The target is an ACT domain-containing protein from Methanonatronarchaeia.

Target sequence: MKLVKQVSVFLKNQPGELARLFKEIDDGGIDVSAFEIAEAGDFGVIRLITPEPERLKQKLGASDYTVSEVRVISINSGDVSRASAILGRSDINIEYAYSACHIDGENRVIMKVDDPEAGLNAIKK

Starting binder sequence: MIKYEAYSNGKSIGPAEIEEDGDTIILKLGSDFEFIFQRSPDDPDEFVATNYYQGEGSSITLTRLSENVFFVEAVDSNSKIRYEFVVEPQ

Here is the predicted structure of the unmutated complex.
Amino acid sequence: MKLVKQVSVFLKNQPGELARLFKEIDDGGIDVSAFEIAEAGDFGVIRLITPEPERLKQKLGASDYTVSEVRVISINSGDVSRASAILGRSDINIEYAYSACHIDGENRVIMKVDDPEAGLNAIKK
Amino acid sequence: MIKYEAYSNGKSIGPAEIEEDGDTIILKLGSDFEFIFQRSPDDPDEFVATNYYQGEGSSITLTRLSENVFFVEAVDSNSKIRYEFVVEPQ
């Protein structure tokens, strides 16, 4: 278990904005180990985990994104029950959690779209 | 301890915390953002973010509008406002 940096990015909640963000990340050659999208009123908040948080902040800042960082606890999935119990007894609130699943060396990206069936069909083609 | 809320276009974007220490203001917005602002030499009510990597000519500023009301503005390299919000007591 360790503290790692999460890069947080404001993104307008409009079509195509996530694709634009990841194009900038890909153009920078920066690996993303996990990400999550949360809502903040009219904005989306993109939470990004990367081996290179300083490079990611520099790339996105230079592309005029509003970015920040917070420290988060990185734990193995097998430790979640024990760690959450310890945090609870310590009166430490868990504000949110998300997974970065590594199954047989594969990264998984889960996208929720407004029409899952149409979106899946589009991706398959 | 004043509990703050941030609003963009009249819609809440989350709870906020303001810490003031002399020429430094720390704004924590929700659970995802921490902005560290330093007082501008040009205006005692204006503070400029120092913990961001920015494109040339871009900025994130905090302006004190009153004792407990703040305005935050992110301006891009083309002088366009990317984000703005008001931080005020809940």

Nothing here was measured: all structures and effects on binding are a model's predictions.

## Variant 1: Y52V

Q: The starting binder is the first reference. Its loop residue Y52 only grazes the target's T66 and V67. What is the predicted verdict on Y52V?

A: Neutral, so the reference stands. Valine brushes the same residues, suggesting that the ring adds little in this design.

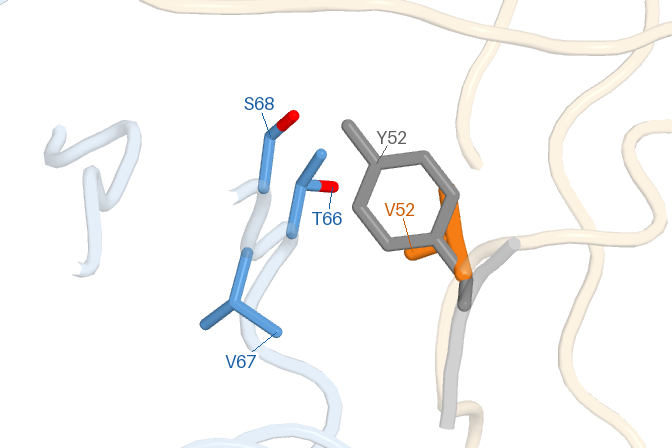
Y52V near the target's T66, V67 and S68, with the old side chain gray, the new one orange and target residues blue. Throughout, dashed lines are the polar contacts of just the one model drawn; the discussion ignores those that don't recur across predictions.

## Variant 2: I13V

Q: The binder's I13, in strand 2, rests against the target's A40 and F43. If the I13V variant were made, would it lose grip?

A: No, its predicted grip stays about the same, and I13 remains. Valine gives up A40 but keeps F43, while the binder's F85 gains contact with the target's F10 and F43, perhaps compensating.

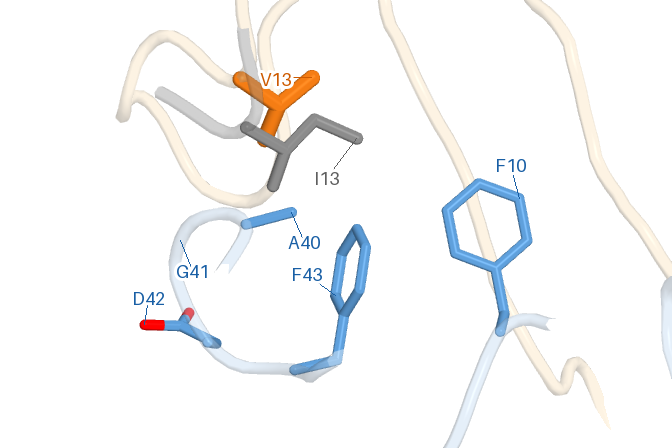
I13V beside the target's F10, A40 and F43.

## Variant 3: Y52S

Q: If we make Y52S, replacing the binder tyrosine that skims the target's T66 and V67, do we lose affinity?

A: No, predicted affinity is kept, and the reference is unchanged. Serine just reaches V67. With a small polar residue tolerated too, this light contact seems dispensable at this stage.

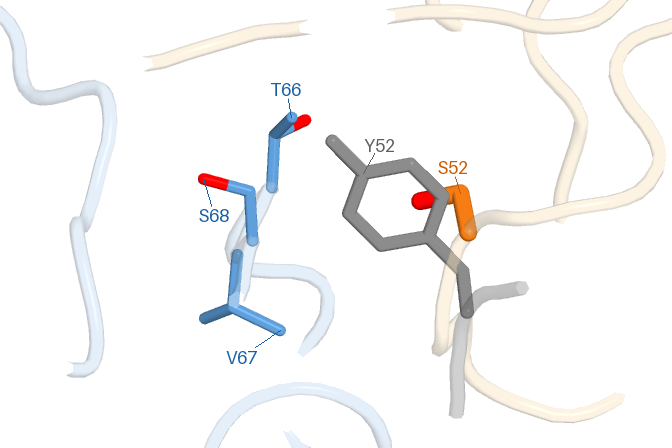
Y52S near the target's T66, V67 and S68.

## Variant 4: G55P

Q: The binder's loop residue G55 forms a backbone-to-backbone hydrogen bond with the target's G61. Could G55P cost the binder some of its grip?

A: No, the predicted grip tightens, and this variant becomes the reference. The bond to G61 goes, but proline lies against the target's A62 and D64. Its ring adds nonpolar surface and restricts the backbone, either of which may help. The binder's D32 also rearranges its hydrogen bonds, leaving the target's Q6 and gaining the target's S68.

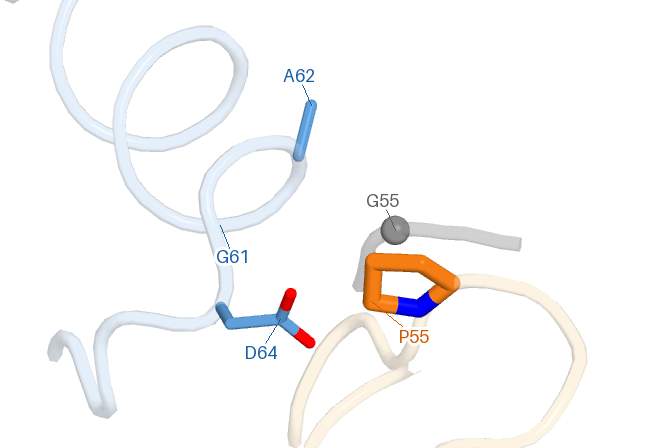
G55P beside the target's G61, A62 and D64.

## Variant 5: S77K

Q: The binder's loop residue S77 hydrogen-bonds to the target's D64 through both backbone and side chain. What is the predicted verdict on S77K?

A: Neutral, so S77 stays. Lysine keeps the backbone bond but forms no salt bridge with D64. The binder's S58 gains a hydrogen bond to D64, possibly replacing the lost one.

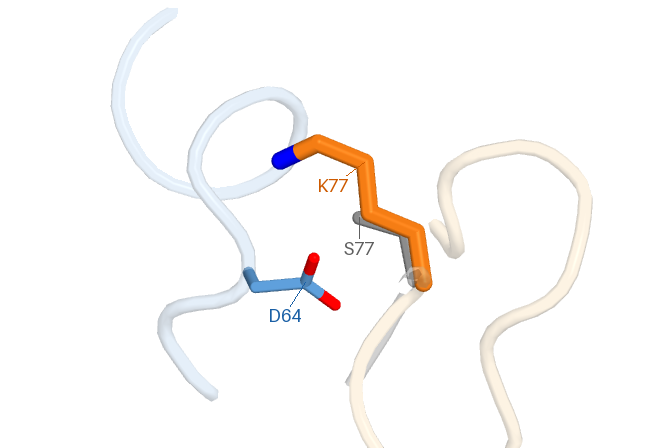
S77K beside the target's D64.

## Variant 6: I13W

Q: The binder's I13 sits against the target's A40 and F43. If the I13W variant were made, would it lose grip?

A: Yes, its predicted grip loosens, and the change is dropped. Tryptophan keeps both contacts and reaches the target's F10, but the binder's L29 loses F10. The large ring probably crowds out existing packing.

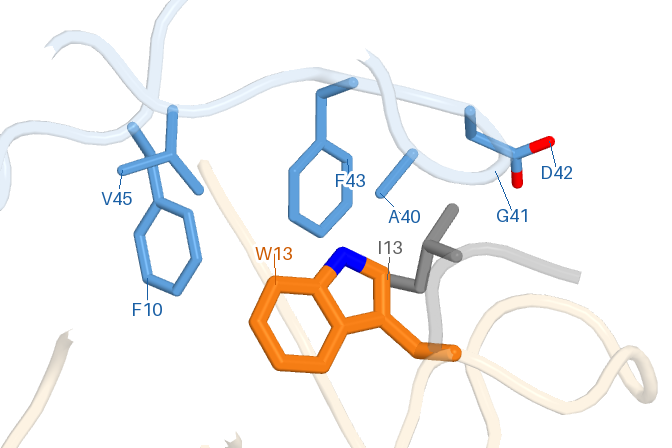
I13W among the target's F10, A40, F43 and V45.

## Variant 7: Y53W

Q: In the reference, the binder's loop residue Y53 leans on the target's G61 and A62. If we make Y53W, do we lose affinity?

A: No, predicted affinity holds about level, and Y53 stays. Tryptophan covers the same residues, so its extra area apparently finds nothing more to hold.

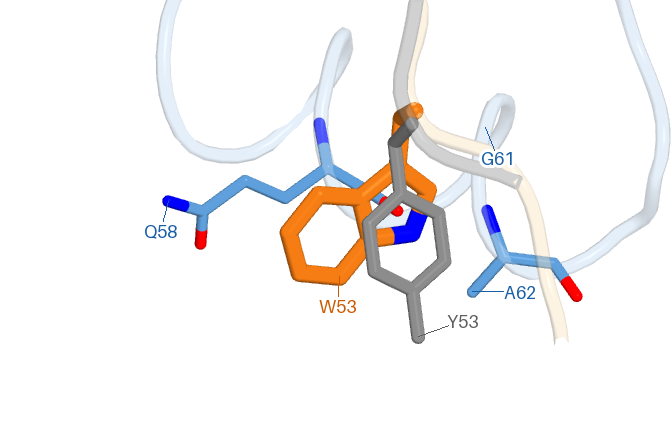
Y53W near the target's Q58, G61 and A62.

## Variant 8: D32H

Q: The binder's D32, in strand 4, forms a salt bridge with the target's R47. It also hydrogen-bonds to the target's S8, Y96 and S68, and nestles against V45 and V70. Could D32H cost the binder some of its grip?

A: Yes, the predicted grip loosens sharply, and the change is discarded. The model cannot place this variant reliably. Histidine is bulkier and lacks the negative charge, so it likely disrupts the polar network around R47.

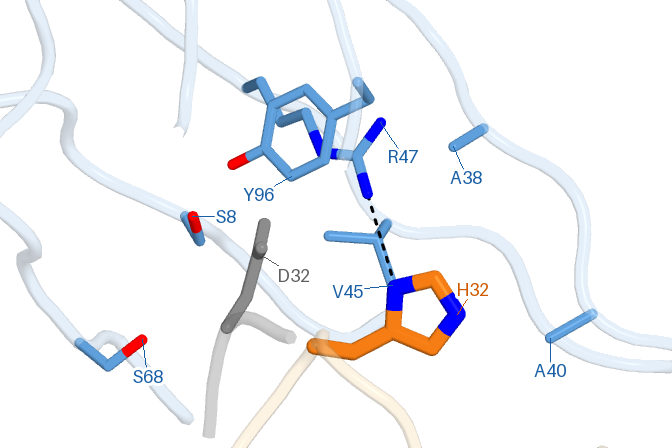
D32H among the target's S8, V45, R47, S68 and Y96.

## Variant 9: S77I

Q: The binder's S77 offers backbone and side-chain hydrogen bonds to the target's D64. What is the predicted verdict on S77I?

A: Neutral, leaving the reference in place. Isoleucine makes neither bond and only skims D64. These loop bonds seem to contribute little, perhaps because water competes for them.

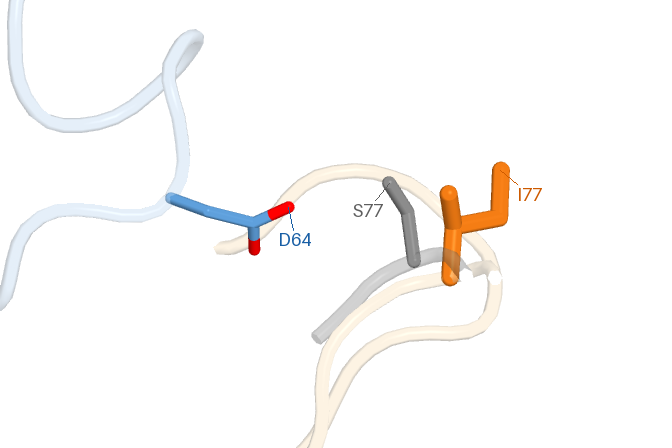
S77I beside the target's D64.

## Variant 10: I60V

Q: The binder's I60, in strand 6, has only a glancing contact with the target's T66. If the I60V variant were made, would it lose grip?

A: Yes, its predicted grip is far weaker, so I60 stays. Valine has no lasting target contact, and the binder's D32 shifts its hydrogen bonds. These differences do not readily explain so large a drop; I60 may support the binder's own packing.

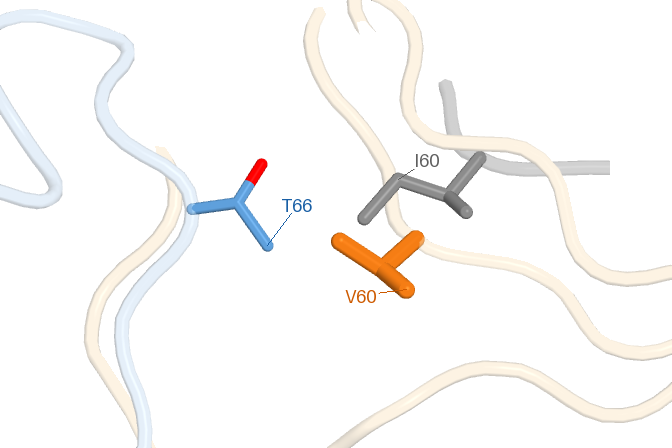
I60V near the target's T66.

## Variant 11: I13R

Q: If we make I13R, replacing the binder's nonpolar contact with the target's A40 and F43, do we lose affinity?

A: Yes, predicted affinity falls steeply, and the change is dropped. Arginine touches F43 and hydrogen-bonds to the backbone of A40. However, the binder's L29 loses the target's F10, and the binder's N9 loses its bond to the target's D42. A long, charged side chain probably suits this nonpolar patch poorly.

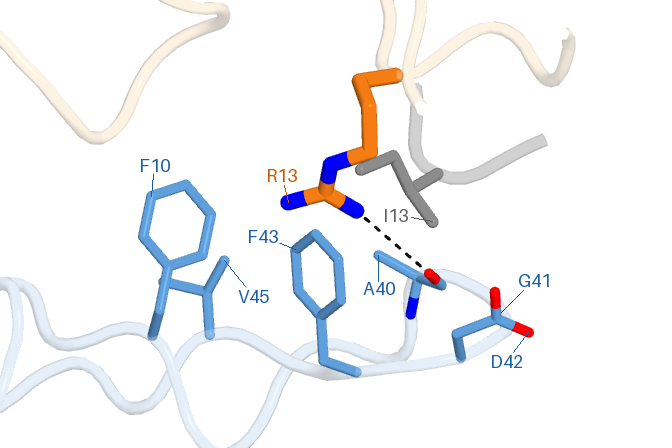
I13R among the target's F10, A40, D42 and F43.

## Variant 12: D32K

Q: The binder's D32 pairs with the target's R47 and hydrogen-bonds to the target's S8, S68 and Y96. Could D32K cost the binder some of its grip?

A: Yes, the predicted grip loosens greatly, so D32 remains. No trustworthy bound arrangement emerges. Lysine would put a positive charge beside R47, and together with histidine it suggests that this site needs a short, acidic residue.

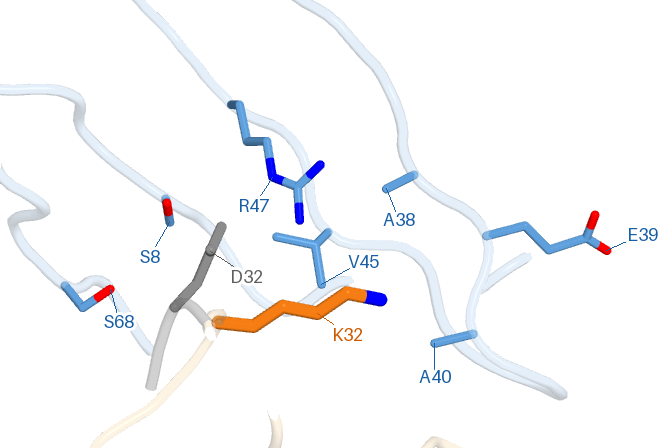
D32K laid onto the reference's pose, near the target's S8, V45, R47 and S68.

## Variant 13: R82E

Q: The binder's R82, in strand 8, lies along the target's D64 and hydrogen-bonds to its backbone and to the target's T66. What is the predicted verdict on R82E?

A: Neutral, and R82 is retained. Glutamate only brushes the target's K12, F43 and D64, and the binder's D76 now sits close to the like-charged D64. The contacts do not explain why this costs so little.

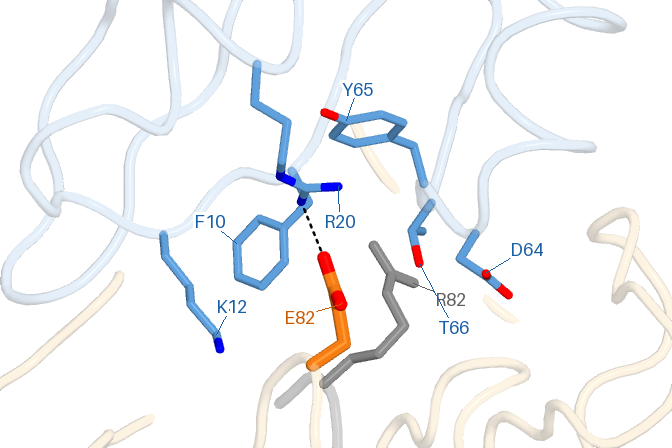
R82E near the target's K12, D64, Y65 and T66.

## Variant 14: F33W

Q: The binder's F33, in strand 4, is surrounded by the target's S8, V9, F10, V45, T66 and S68. If the F33W variant were made, would it lose grip?

A: Yes, its predicted grip loosens, so F33 stays. Tryptophan adds the target's V67, but the binder's D32 loses packing with V70 and Y96, and the binder's F35 loses T66. The larger ring seems to displace its neighbours.

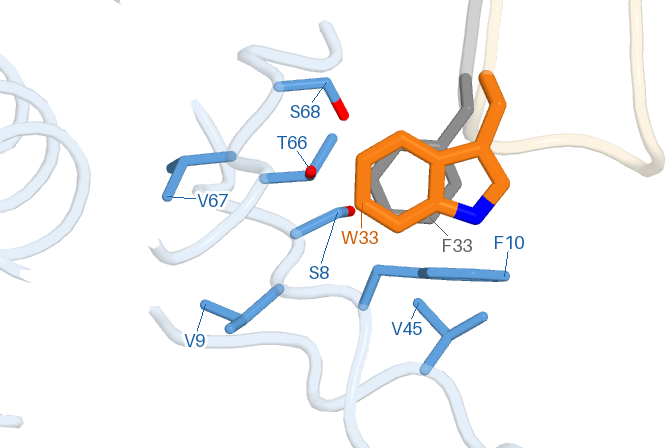
F33W among the target's S8, V9, F10, V45, T66, V67 and S68.

## Variant 15: Y53I

Q: The binder's Y53 rests on the target's G61 and A62. If we make Y53I, do we lose affinity?

A: No, we gain predicted affinity, and Y53I joins G55P in the reference. Isoleucine keeps G61 and exchanges A62 for the target's K57 and Q58. A compact, branched side chain may fit this helix surface better than either aromatic ring.

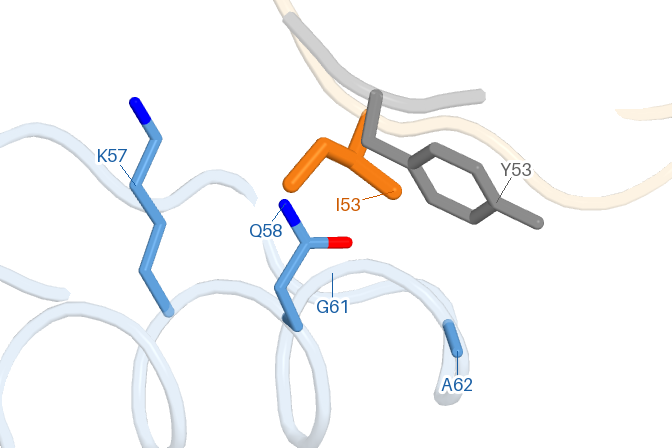
Y53I beside the target's K57, Q58, G61 and A62.

## Variant 16: V86I

Q: The binder's V86, in strand 8, makes no consistent contact with the target. Could V86I cost the binder some of its grip?

A: No, the predicted grip stays about as before, and V86 is kept. Isoleucine makes no steady contact either, so the added carbon probably goes unnoticed at the interface.

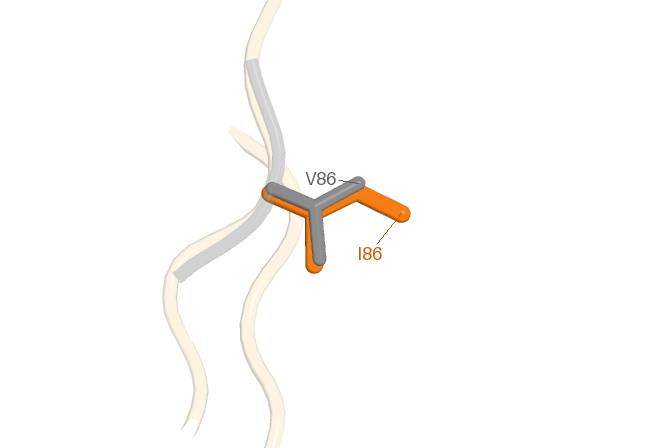
V86I, with no target residue close enough to draw.

## Variant 17: Y52A

Q: In the current reference, the binder's Y52 packs against the target's T66 and V67. What is the predicted verdict on Y52A?

A: Strongly detrimental, so Y52 stays. Alanine loses those contacts, and the binder's S8, N9 and D32 lose the target's F43, D42 and V70, respectively. Valine and serine were tolerated in the starting design, where Y52 hardly touched the target. The tyrosine may matter more in the altered loop, though alanine itself could be the problem.

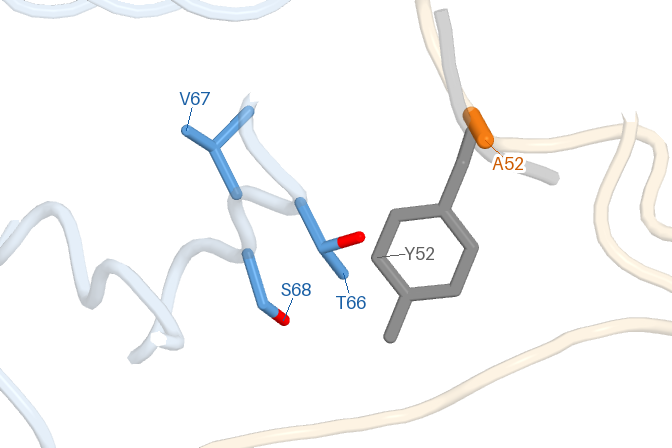
Y52A near the target's T66, V67 and S68.

## Variant 18: K80D

Q: The binder's loop residue K80 has no lasting target contact. If the K80D variant were made, would it lose grip?

A: No, its predicted grip stays about the same, and the reference stands. Aspartate also stays clear of the target, which probably makes the charge reversal unimportant.

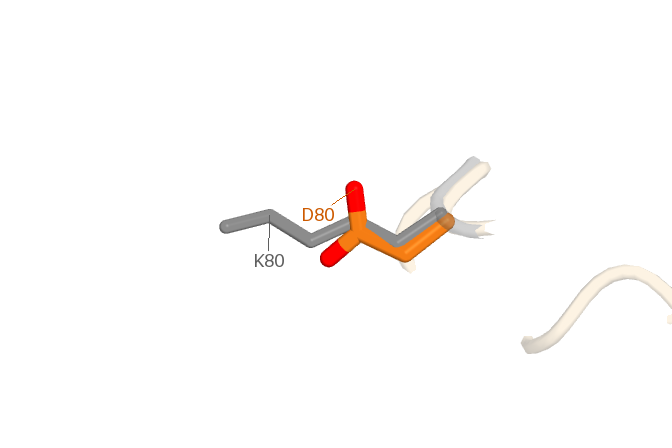
K80D, with no target residue close enough to draw.

## What this target wants

The best design carries Y53I+G55P and is predicted to bind far better than the start, with a confidently modelled interface.

Final binder sequence: MIKYEAYSNGKSIGPAEIEEDGDTIILKLGSDFEFIFQRSPDDPDEFVATNYIQPEGSSITLTRLSENVFFVEAVDSNSKIRYEFVVEPQ

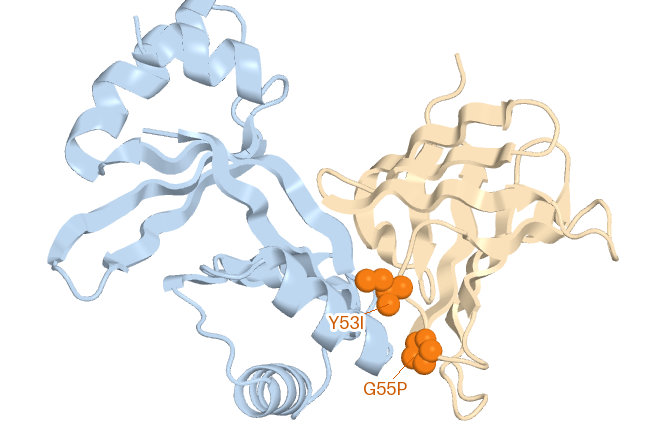
The final complex, with the target pale blue, the binder pale orange and the side chains that differ from the start as orange spheres.

The predictions favor a binder anchored by aspartate at position 32, facing the target's R47, and phenylalanine at 33, against the target's F10 and V45. They favor a modest nonpolar residue, isoleucine or valine, at binder position 13 beside the target's F43. In the binder's loop, they favor isoleucine at 53 against the target's K57, Q58 and G61, and proline at 55 against A62 and D64. Y52 is best kept in that loop, as is I60 in strand 6, despite its faint contact.

Binder positions 77, 80, 82 and 86 tolerate the changes tried, without predicted gain. The predictions argue against histidine or lysine at 32, tryptophan at 13 or 33, arginine at 13, valine at 60, and alanine at 52 in the altered loop.